# Fitting a minibinder to the strands and loops of an LppA lipoprotein

A surface made of β-strands and loops poses a mixed chemical problem. Its nonpolar patches invite packing, while its charges, hydroxyls and exposed backbone groups need partners to replace any water a binder displaces. This was the task facing a 90-residue helical minibinder against an LppA family lipoprotein from Kineosporia.

Target sequence: MSASMSQADAEKELQSRPSYEQGSKDYLAMLAEMRGVFDELAPDLKWTQKEPAEVSSGICAPPFQKIEAAESGTFEAGYAQGSTPDAAWPEAKQKLIDIAAQYGFTVVNELRDAPQDRAITISNGQDGTVEFGDYGNTTLAVNGSCLLHENATSGNPSGG

Starting binder: MSKADALFQIAYGIFGLREFIDKFGVDAEELEDLFIELIDSFDLSPEDKEELKDEIRDLVREYPNPRDPEFVYGFRRLFNKFRRLLRDNR

In silico complex, binder last:
């Protein structure tokens, strides 16, 4: 067995991160900024949703998988019919990367960078990843880090 | 890292689907086979397993190119359903 983090150490790590609720707000804000870049530079994209949204959540990857208060979520700006025009792509790409960096997503992997064949992932150095794809249609999403839901000491009355 | 290990990590949000496809050169049928194998490796109800398997088969039939954003979008939603079912069954 590899020298994995104990559950107590894993819980301590998650306590050092933002809450799930705060992380979700940050991911949605980041996606909204990124969406704004494409709305400006590629206005002919026909997005299937009006604004970014959380689309699901689930159990975290090891070593956090047994921590019931923790989840990682998936957040989407959506997908869109169309591609960013070639002339606009260098600016759109750089703005995407710059916005991601403001939110701690700094490890860029440009998997493909050709007309209608673009794939970029950007990691936050944890388990969070921004994903951008364009293969004639476009996707933009975040797989969030594993985060603890807020432990509501202030607003969690039992029914009495 | 094996293809199966990478696919498992996609379920936990560690490894992007686009990065996985490009790094390992998988096609949609290979993703289907790996996802079915992954589903079978977990203790889910037979009904949940069949639902997930039917959904991936339908997705691959409709969008056989895994770089198609429609495939990527559908596959991500299906993986998120899988992750939710795993949580609900612990």

All structures and effects on binding here were computational predictions, not measurements. Each trial made one or more swaps in the template, the best design up to that point. Residues belong to the binder unless marked as the target's.

## Trial 1: Tyr12Phe + Arg18Tyr + Ser41Arg

My reading of the prediction for Tyr12Phe + Arg18Tyr + Ser41Arg was no real difference in affinity. In helix 2, Arg18 had only grazed the target, whereas tyrosine packed against target Ala119 and Gly133 and hydrogen-bonded to target Thr139. Phe12 kept most of the old loop contacts but lost target Pro62, and position 41 stayed clear of the interface. Gains and losses may have cancelled, and the template was retained.

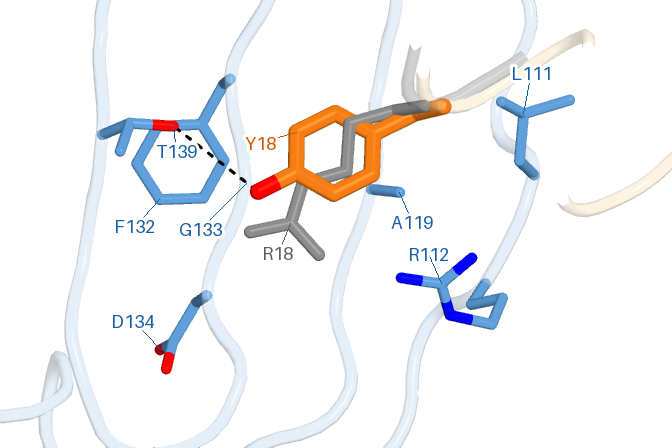
Arg18Tyr near target Ala119, Gly133 and Thr139, with the old side chain in gray, the new one in orange and target residues in blue. Only one of the repeated predictions is pictured each time, with dashes for its possible hydrogen bonds; the discussion ignores those that don't recur across predictions.

## Trial 2: Arg18Gln + Asp22Glu + Arg83Lys

The Arg18Gln + Asp22Glu + Arg83Lys variant was predicted to bind far more tightly than the template. Gln18 formed a backbone hydrogen bond with target Glu131 and also bonded to the backbone of target Phe132, a natural role for an amide beside a strand. Glu22, one methylene longer than aspartate, reached a salt bridge with target Arg112. In helix 5, Lys83 kept the bond to target Ser72 and packed against target Ile59. The swaps could not be credited separately, and together they became the template.

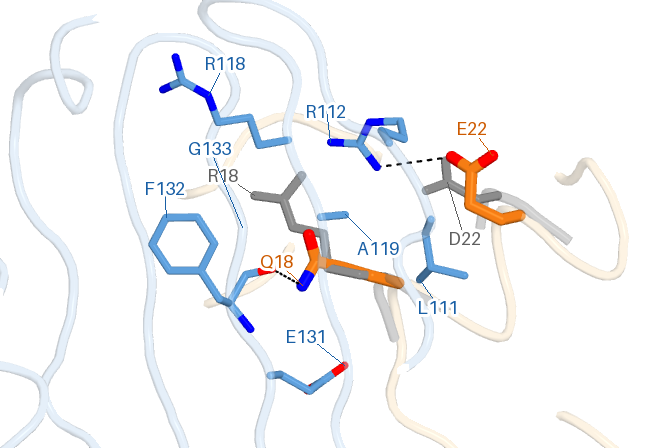
Arg18Gln and Asp22Glu beside target Leu111, Arg112, Glu131 and Phe132.

## Trial 3: Gln18Ile + Glu19Phe + Arg90Gln

Gln18Ile + Glu19Phe + Arg90Gln appeared to impair modelled binding severely. Ile18, with no polar side-chain atoms, lost glutamine's hydrogen bonds. Phe19 packed against target Thr121 where glutamate had bonded to it, and terminal Gln90 lost arginine's bond to the backbone of target Gln65. Shedding these polar contacts probably explained the result, and the swaps were dropped.

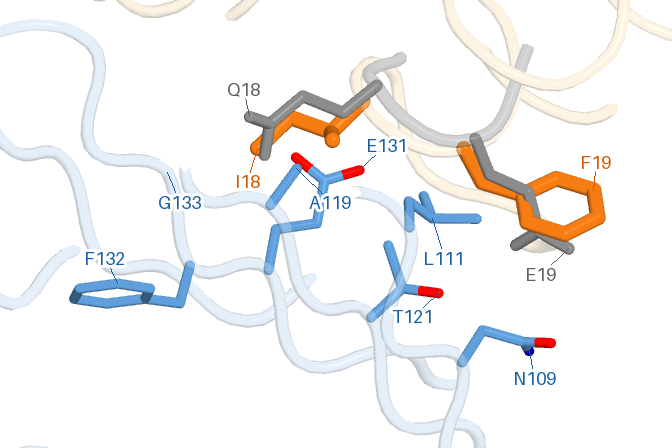
Gln18Ile and Glu19Phe near target Leu111, Thr121, Glu131 and Phe132.

## Trial 4: Ile14Lys

For Ile14Lys, the computed verdict was probably no change in affinity. This loop position only brushed the target with either side chain, so the new charge had little to act on. The template stood.

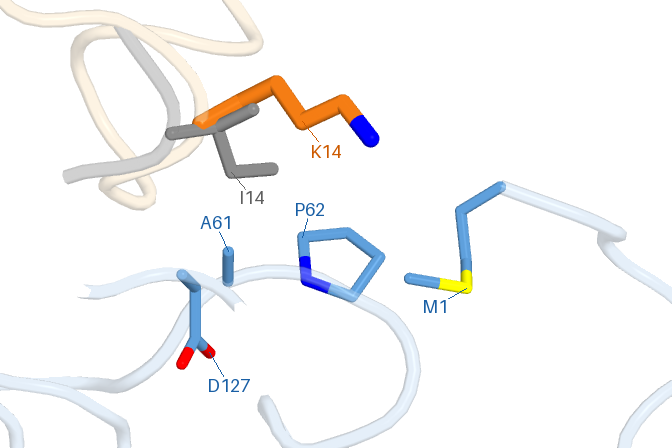
Ile14Lys with target Met1, Ala61, Pro62 and Asp127.

## Trial 5: Leu17Tyr

The Leu17Tyr variant was expected to bind less tightly than the template. Position 17 kept its backbone hydrogen bond with target Glu131, but neighbouring Gln18 lost its bond to the backbone of target Phe132. The bulky ring may have nudged the start of helix 2 out of position, and it was not kept.

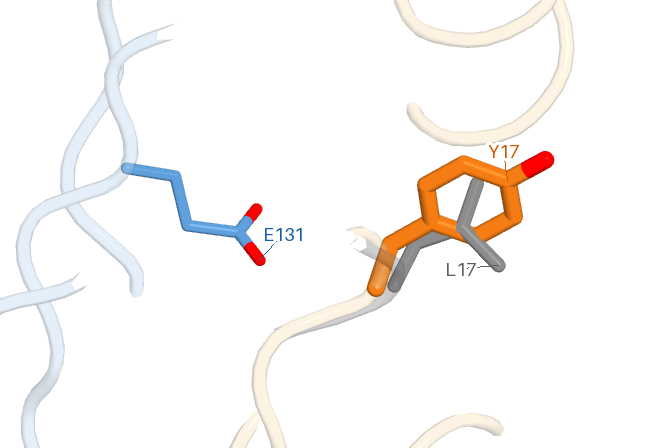
Leu17Tyr beside target Glu131.

## Trial 6: Leu17Ile + Glu19Ala + Arg87Lys

Leu17Ile + Glu19Ala + Arg87Lys appeared to improve predicted binding. Ile17 preserved the backbone bond, while Ala19 gave up the bond to target Thr121 but still touched target Leu111.

In helix 5, Arg87 had formed a salt bridge with target Glu71. Lys87 instead bonded to the backbone of target Glu68 and Ala70, as suits an ammonium group near loop carbonyls. Arg84 took over the salt bridge and shifted its hydrogen bonding from target Ser56 to Ser57. This rearrangement was a plausible source of the gain, and all three swaps were carried forward.

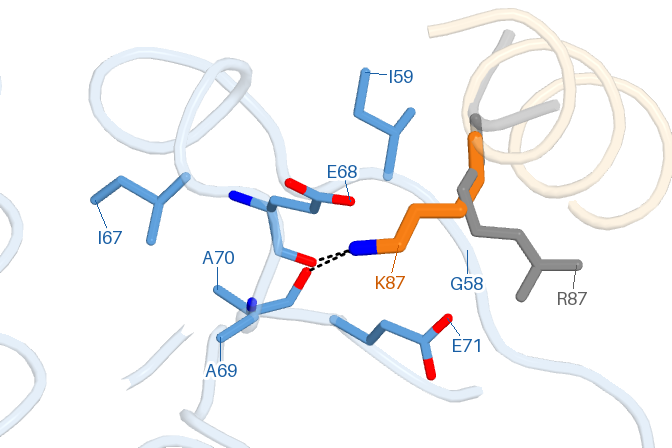
Arg87Lys among target Gly58, Ile59, Glu68, Ala70 and Glu71.

## Trial 7: Asn65Asp

I read the prediction for Asn65Asp as essentially unchanged affinity. Both side chains can accept a hydrogen bond, and both bonded to target Tyr135 from this loop. Arg67 gained a bond to the same tyrosine without evident benefit, so Asn65 stayed.

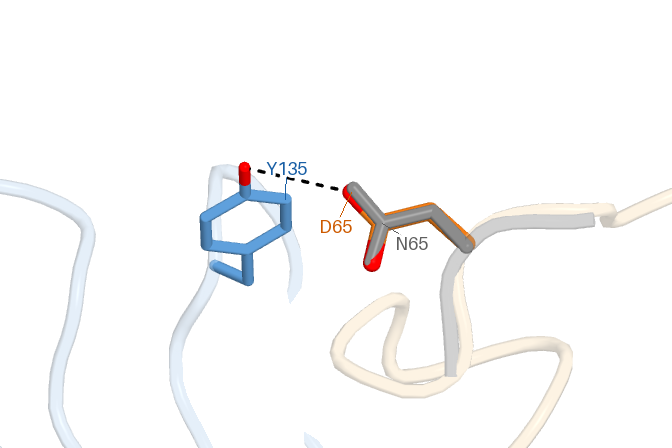
Asn65Asp beside target Tyr135.

## Trial 8: Ile17Leu + Ala19Asp + Glu22Asn + Val72Ala

The Ile17Leu + Ala19Asp + Glu22Asn + Val72Ala variant was predicted to bind far less tightly than the template. Leu17 kept its backbone bond and Asp19 gained a bond to target Thr121. However, Asn22 lost contact with target Arg112, and the smaller Ala72 scarcely reached target Thr139. Gln18, though unchanged, abandoned target Glu131 and Phe132 for Arg112, suggesting that helix 2 had shifted. None of the swaps was kept.

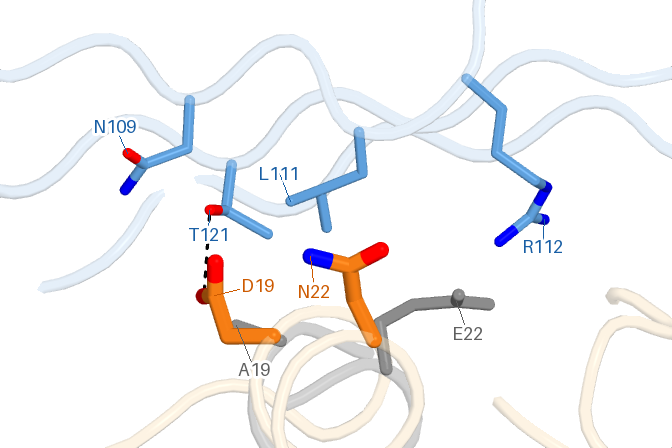
Ala19Asp and Glu22Asn near target Leu111, Arg112 and Thr121.

## Trial 9: Tyr12Asn + Ile14Lys + Tyr73Met + Asn80Ala

Tyr12Asn + Ile14Lys + Tyr73Met + Asn80Ala appeared to strengthen modelled binding. Tyr12, in helix 1, had by now little contact with the target, whereas Asn12 packed against target Ala61 and bonded to target Ser72. Lys14 made only glancing contacts. In helix 5, flexible Met73 still lay against target Glu76 and Tyr79, Ala80 surrendered a bond to target Thr74, and Arg77 newly touched target Val55. Slimmer side chains may have let the helices settle better, though no swap was shown to be responsible. This became the template.

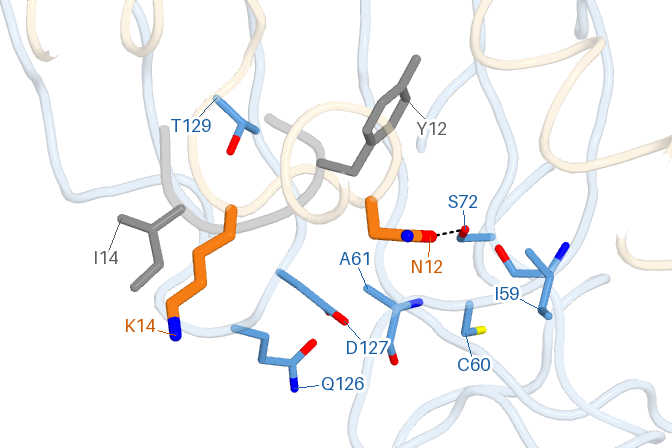
Tyr12Asn and Ile14Lys near target Ala61, Ser72, Asp127 and Thr129.

## Trial 10: Glu22Met

My reading of Glu22Met was no real change in predicted affinity. Methionine kept the packing against target Leu111 but lost the salt bridge with target Arg112. That bridge therefore seemed dispensable, at least when a long nonpolar chain took its place. The template kept Glu22.

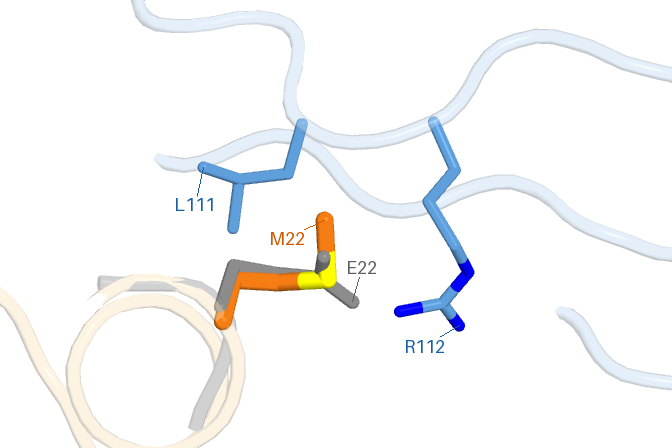
Glu22Met beside target Leu111 and Arg112.

## Trial 11: Gln18Ile + Arg67Phe + Arg76Lys

The Gln18Ile + Arg67Phe + Arg76Lys variant was expected to bind much more weakly than the template. Ile18 again lost the strand hydrogen bonds. In the loop, Phe67 relieved a like-charge approach to target Arg112 but forfeited the salt bridge with target Asp117.

Arg76, in helix 5, had used its broad guanidinium group to engage target Glu76, Glu131 and Thr139. Of these, lysine held only Glu131, adding a bond to target Asn143. Pro69 and Val72 also slipped off target Thr139. Any of these losses could have mattered, and the variant was set aside.

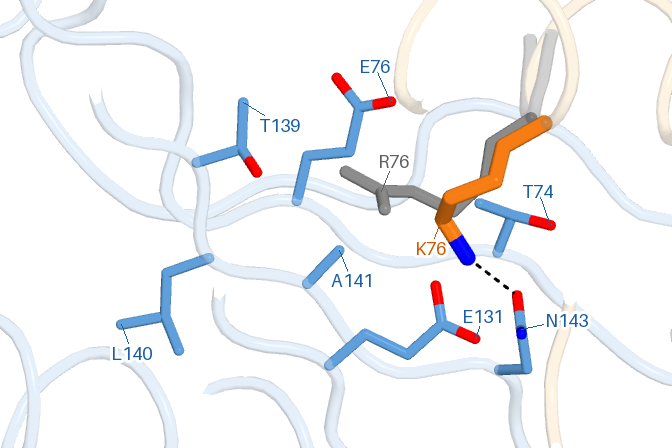
Arg76Lys among target Glu76, Glu131, Thr139 and Asn143.

## Trial 12: Asn12Leu + Ile17Arg + Gln18His

Asn12Leu + Ile17Arg + Gln18His appeared to impair predicted binding. Leu12 could not bond to target Ser72. Arg17 gained a salt bridge with target Glu131 and a bond to target Asn143, but lost its backbone bond, and His18 reproduced none of glutamine's bonds. The new charge pair seemingly did not compensate for the lost strand contacts, and the template stood.

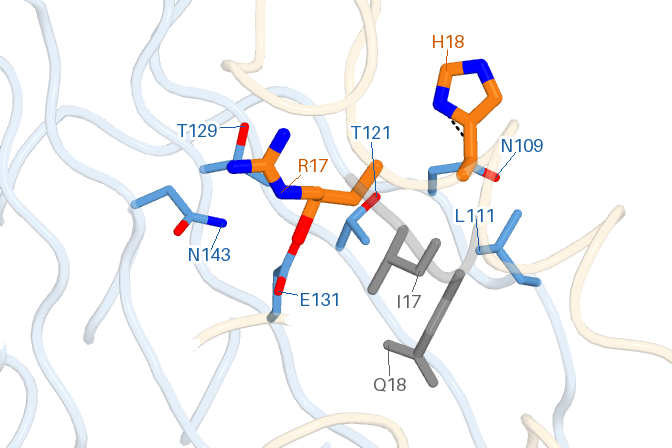
Gln18His and Ile17Arg near target Leu111, Thr121, Glu131 and Asn143, with the old binder laid onto the new pose.

## Trial 13: Phe8Met + Gly13Asn + Glu22Tyr

For Phe8Met + Gly13Asn + Glu22Tyr, the computed verdict was a probable loss in affinity. In helix 1, Met8 lost phenylalanine's packing against target Ala61 and Pro62. Asn13 lost the backbone bonds to target Asp127 and Thr129, perhaps because the loop needed glycine's conformational freedom. Tyr22 added packing against target Ala119 and traded its salt bridge for a bond to target Asp117. The swaps were discarded.

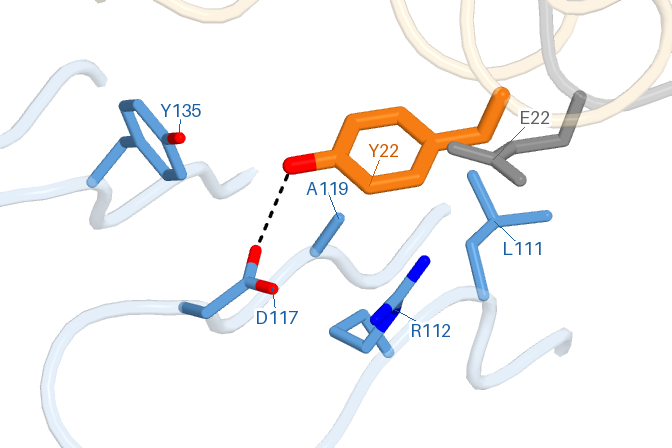
Glu22Tyr among target Leu111, Arg112, Asp117 and Ala119.

## Trial 14: Ile10Tyr

The Ile10Tyr variant was predicted to bind more tightly than the template. Neither residue at this helix 1 position made lasting contact with the target. Elsewhere, Asn12 gained a bond to the backbone of target Ile59, and Arg76 lost its packing against target Thr74. These contacts did not clearly explain the gain, which may have arisen within the binder. Tyr10 joined the template.

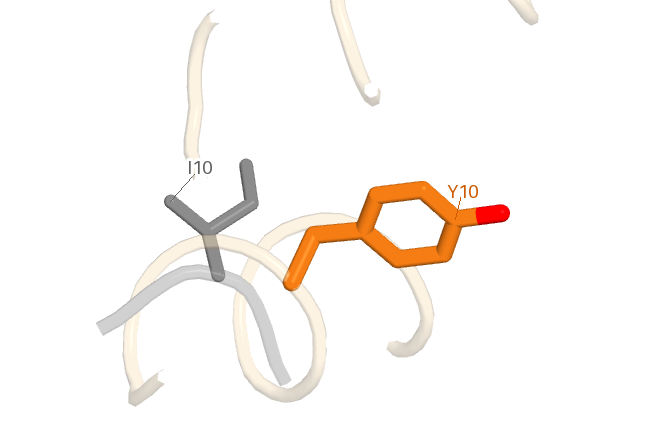
Ile10Tyr, with no target residue close enough to be drawn.

## Trial 15: Asn12Gly

Asn12Gly appeared to have no real effect on modelled binding. Glycine gave up the bonds to target Ile59 and Ser72 and the packing against target Cys60 and Ala61, while Gln9 gained a bond to the backbone of target Pro62. Asparagine's contacts thus seemed nonessential, and the template was unchanged.

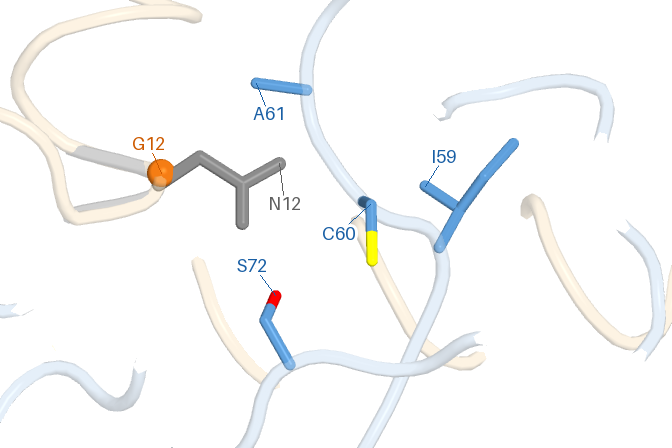
Asn12Gly near target Ile59, Cys60, Ala61 and Ser72.

## The best design

The trial 14 variant was the best overall, with a confidently modelled interface and far stronger predicted binding than the starting design.

Final binder: MSKADALFQYANGKFGIQAFIEKFGVDAEELEDLFIELIDSFDLSPEDKEELKDEIRDLVREYPNPRDPEFVMGFRRLFAKFKRLLKDNR

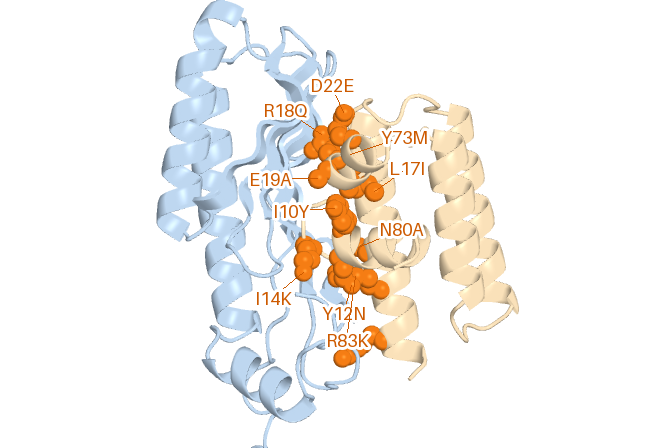
The final complex, with the target in pale blue, the binder in pale orange and side chains that differ from the start as orange spheres.

## What the predictions favored

The predictions favored hydrogen bonding along the target strands, through the backbone around Gly13 and Ile17 and through an amide, Gln18, beside target Glu131 and Phe132. Every variant that lost Gln18's bond to that strand's backbone was predicted to bind less well. Tyrosine at 17 was disfavored on its own, and isoleucine or histidine at 18 occurred only in losing combinations.

The favored designs also placed positive side chains against target acids and loop backbone: Arg67 at target Asp117, Arg76 between target Glu76 and Glu131, Arg84 at target Glu71, and Lys83 and Lys87 around target Ile59. Nonpolar packing came from Phe8 on target Ala61 and Pro62, Pro69 and Val72 on target Thr139, and Met73 on target Tyr79, with small alanines at 19 and 80. These assignments remained tentative, since they were tested only in groups or not at all.

Positions 12, 14, 22 and 65 tolerated some change, and Tyr10 helped without a steady target contact. The main thing to avoid was new packing or charge pairing bought at the expense of the strand hydrogen bonds.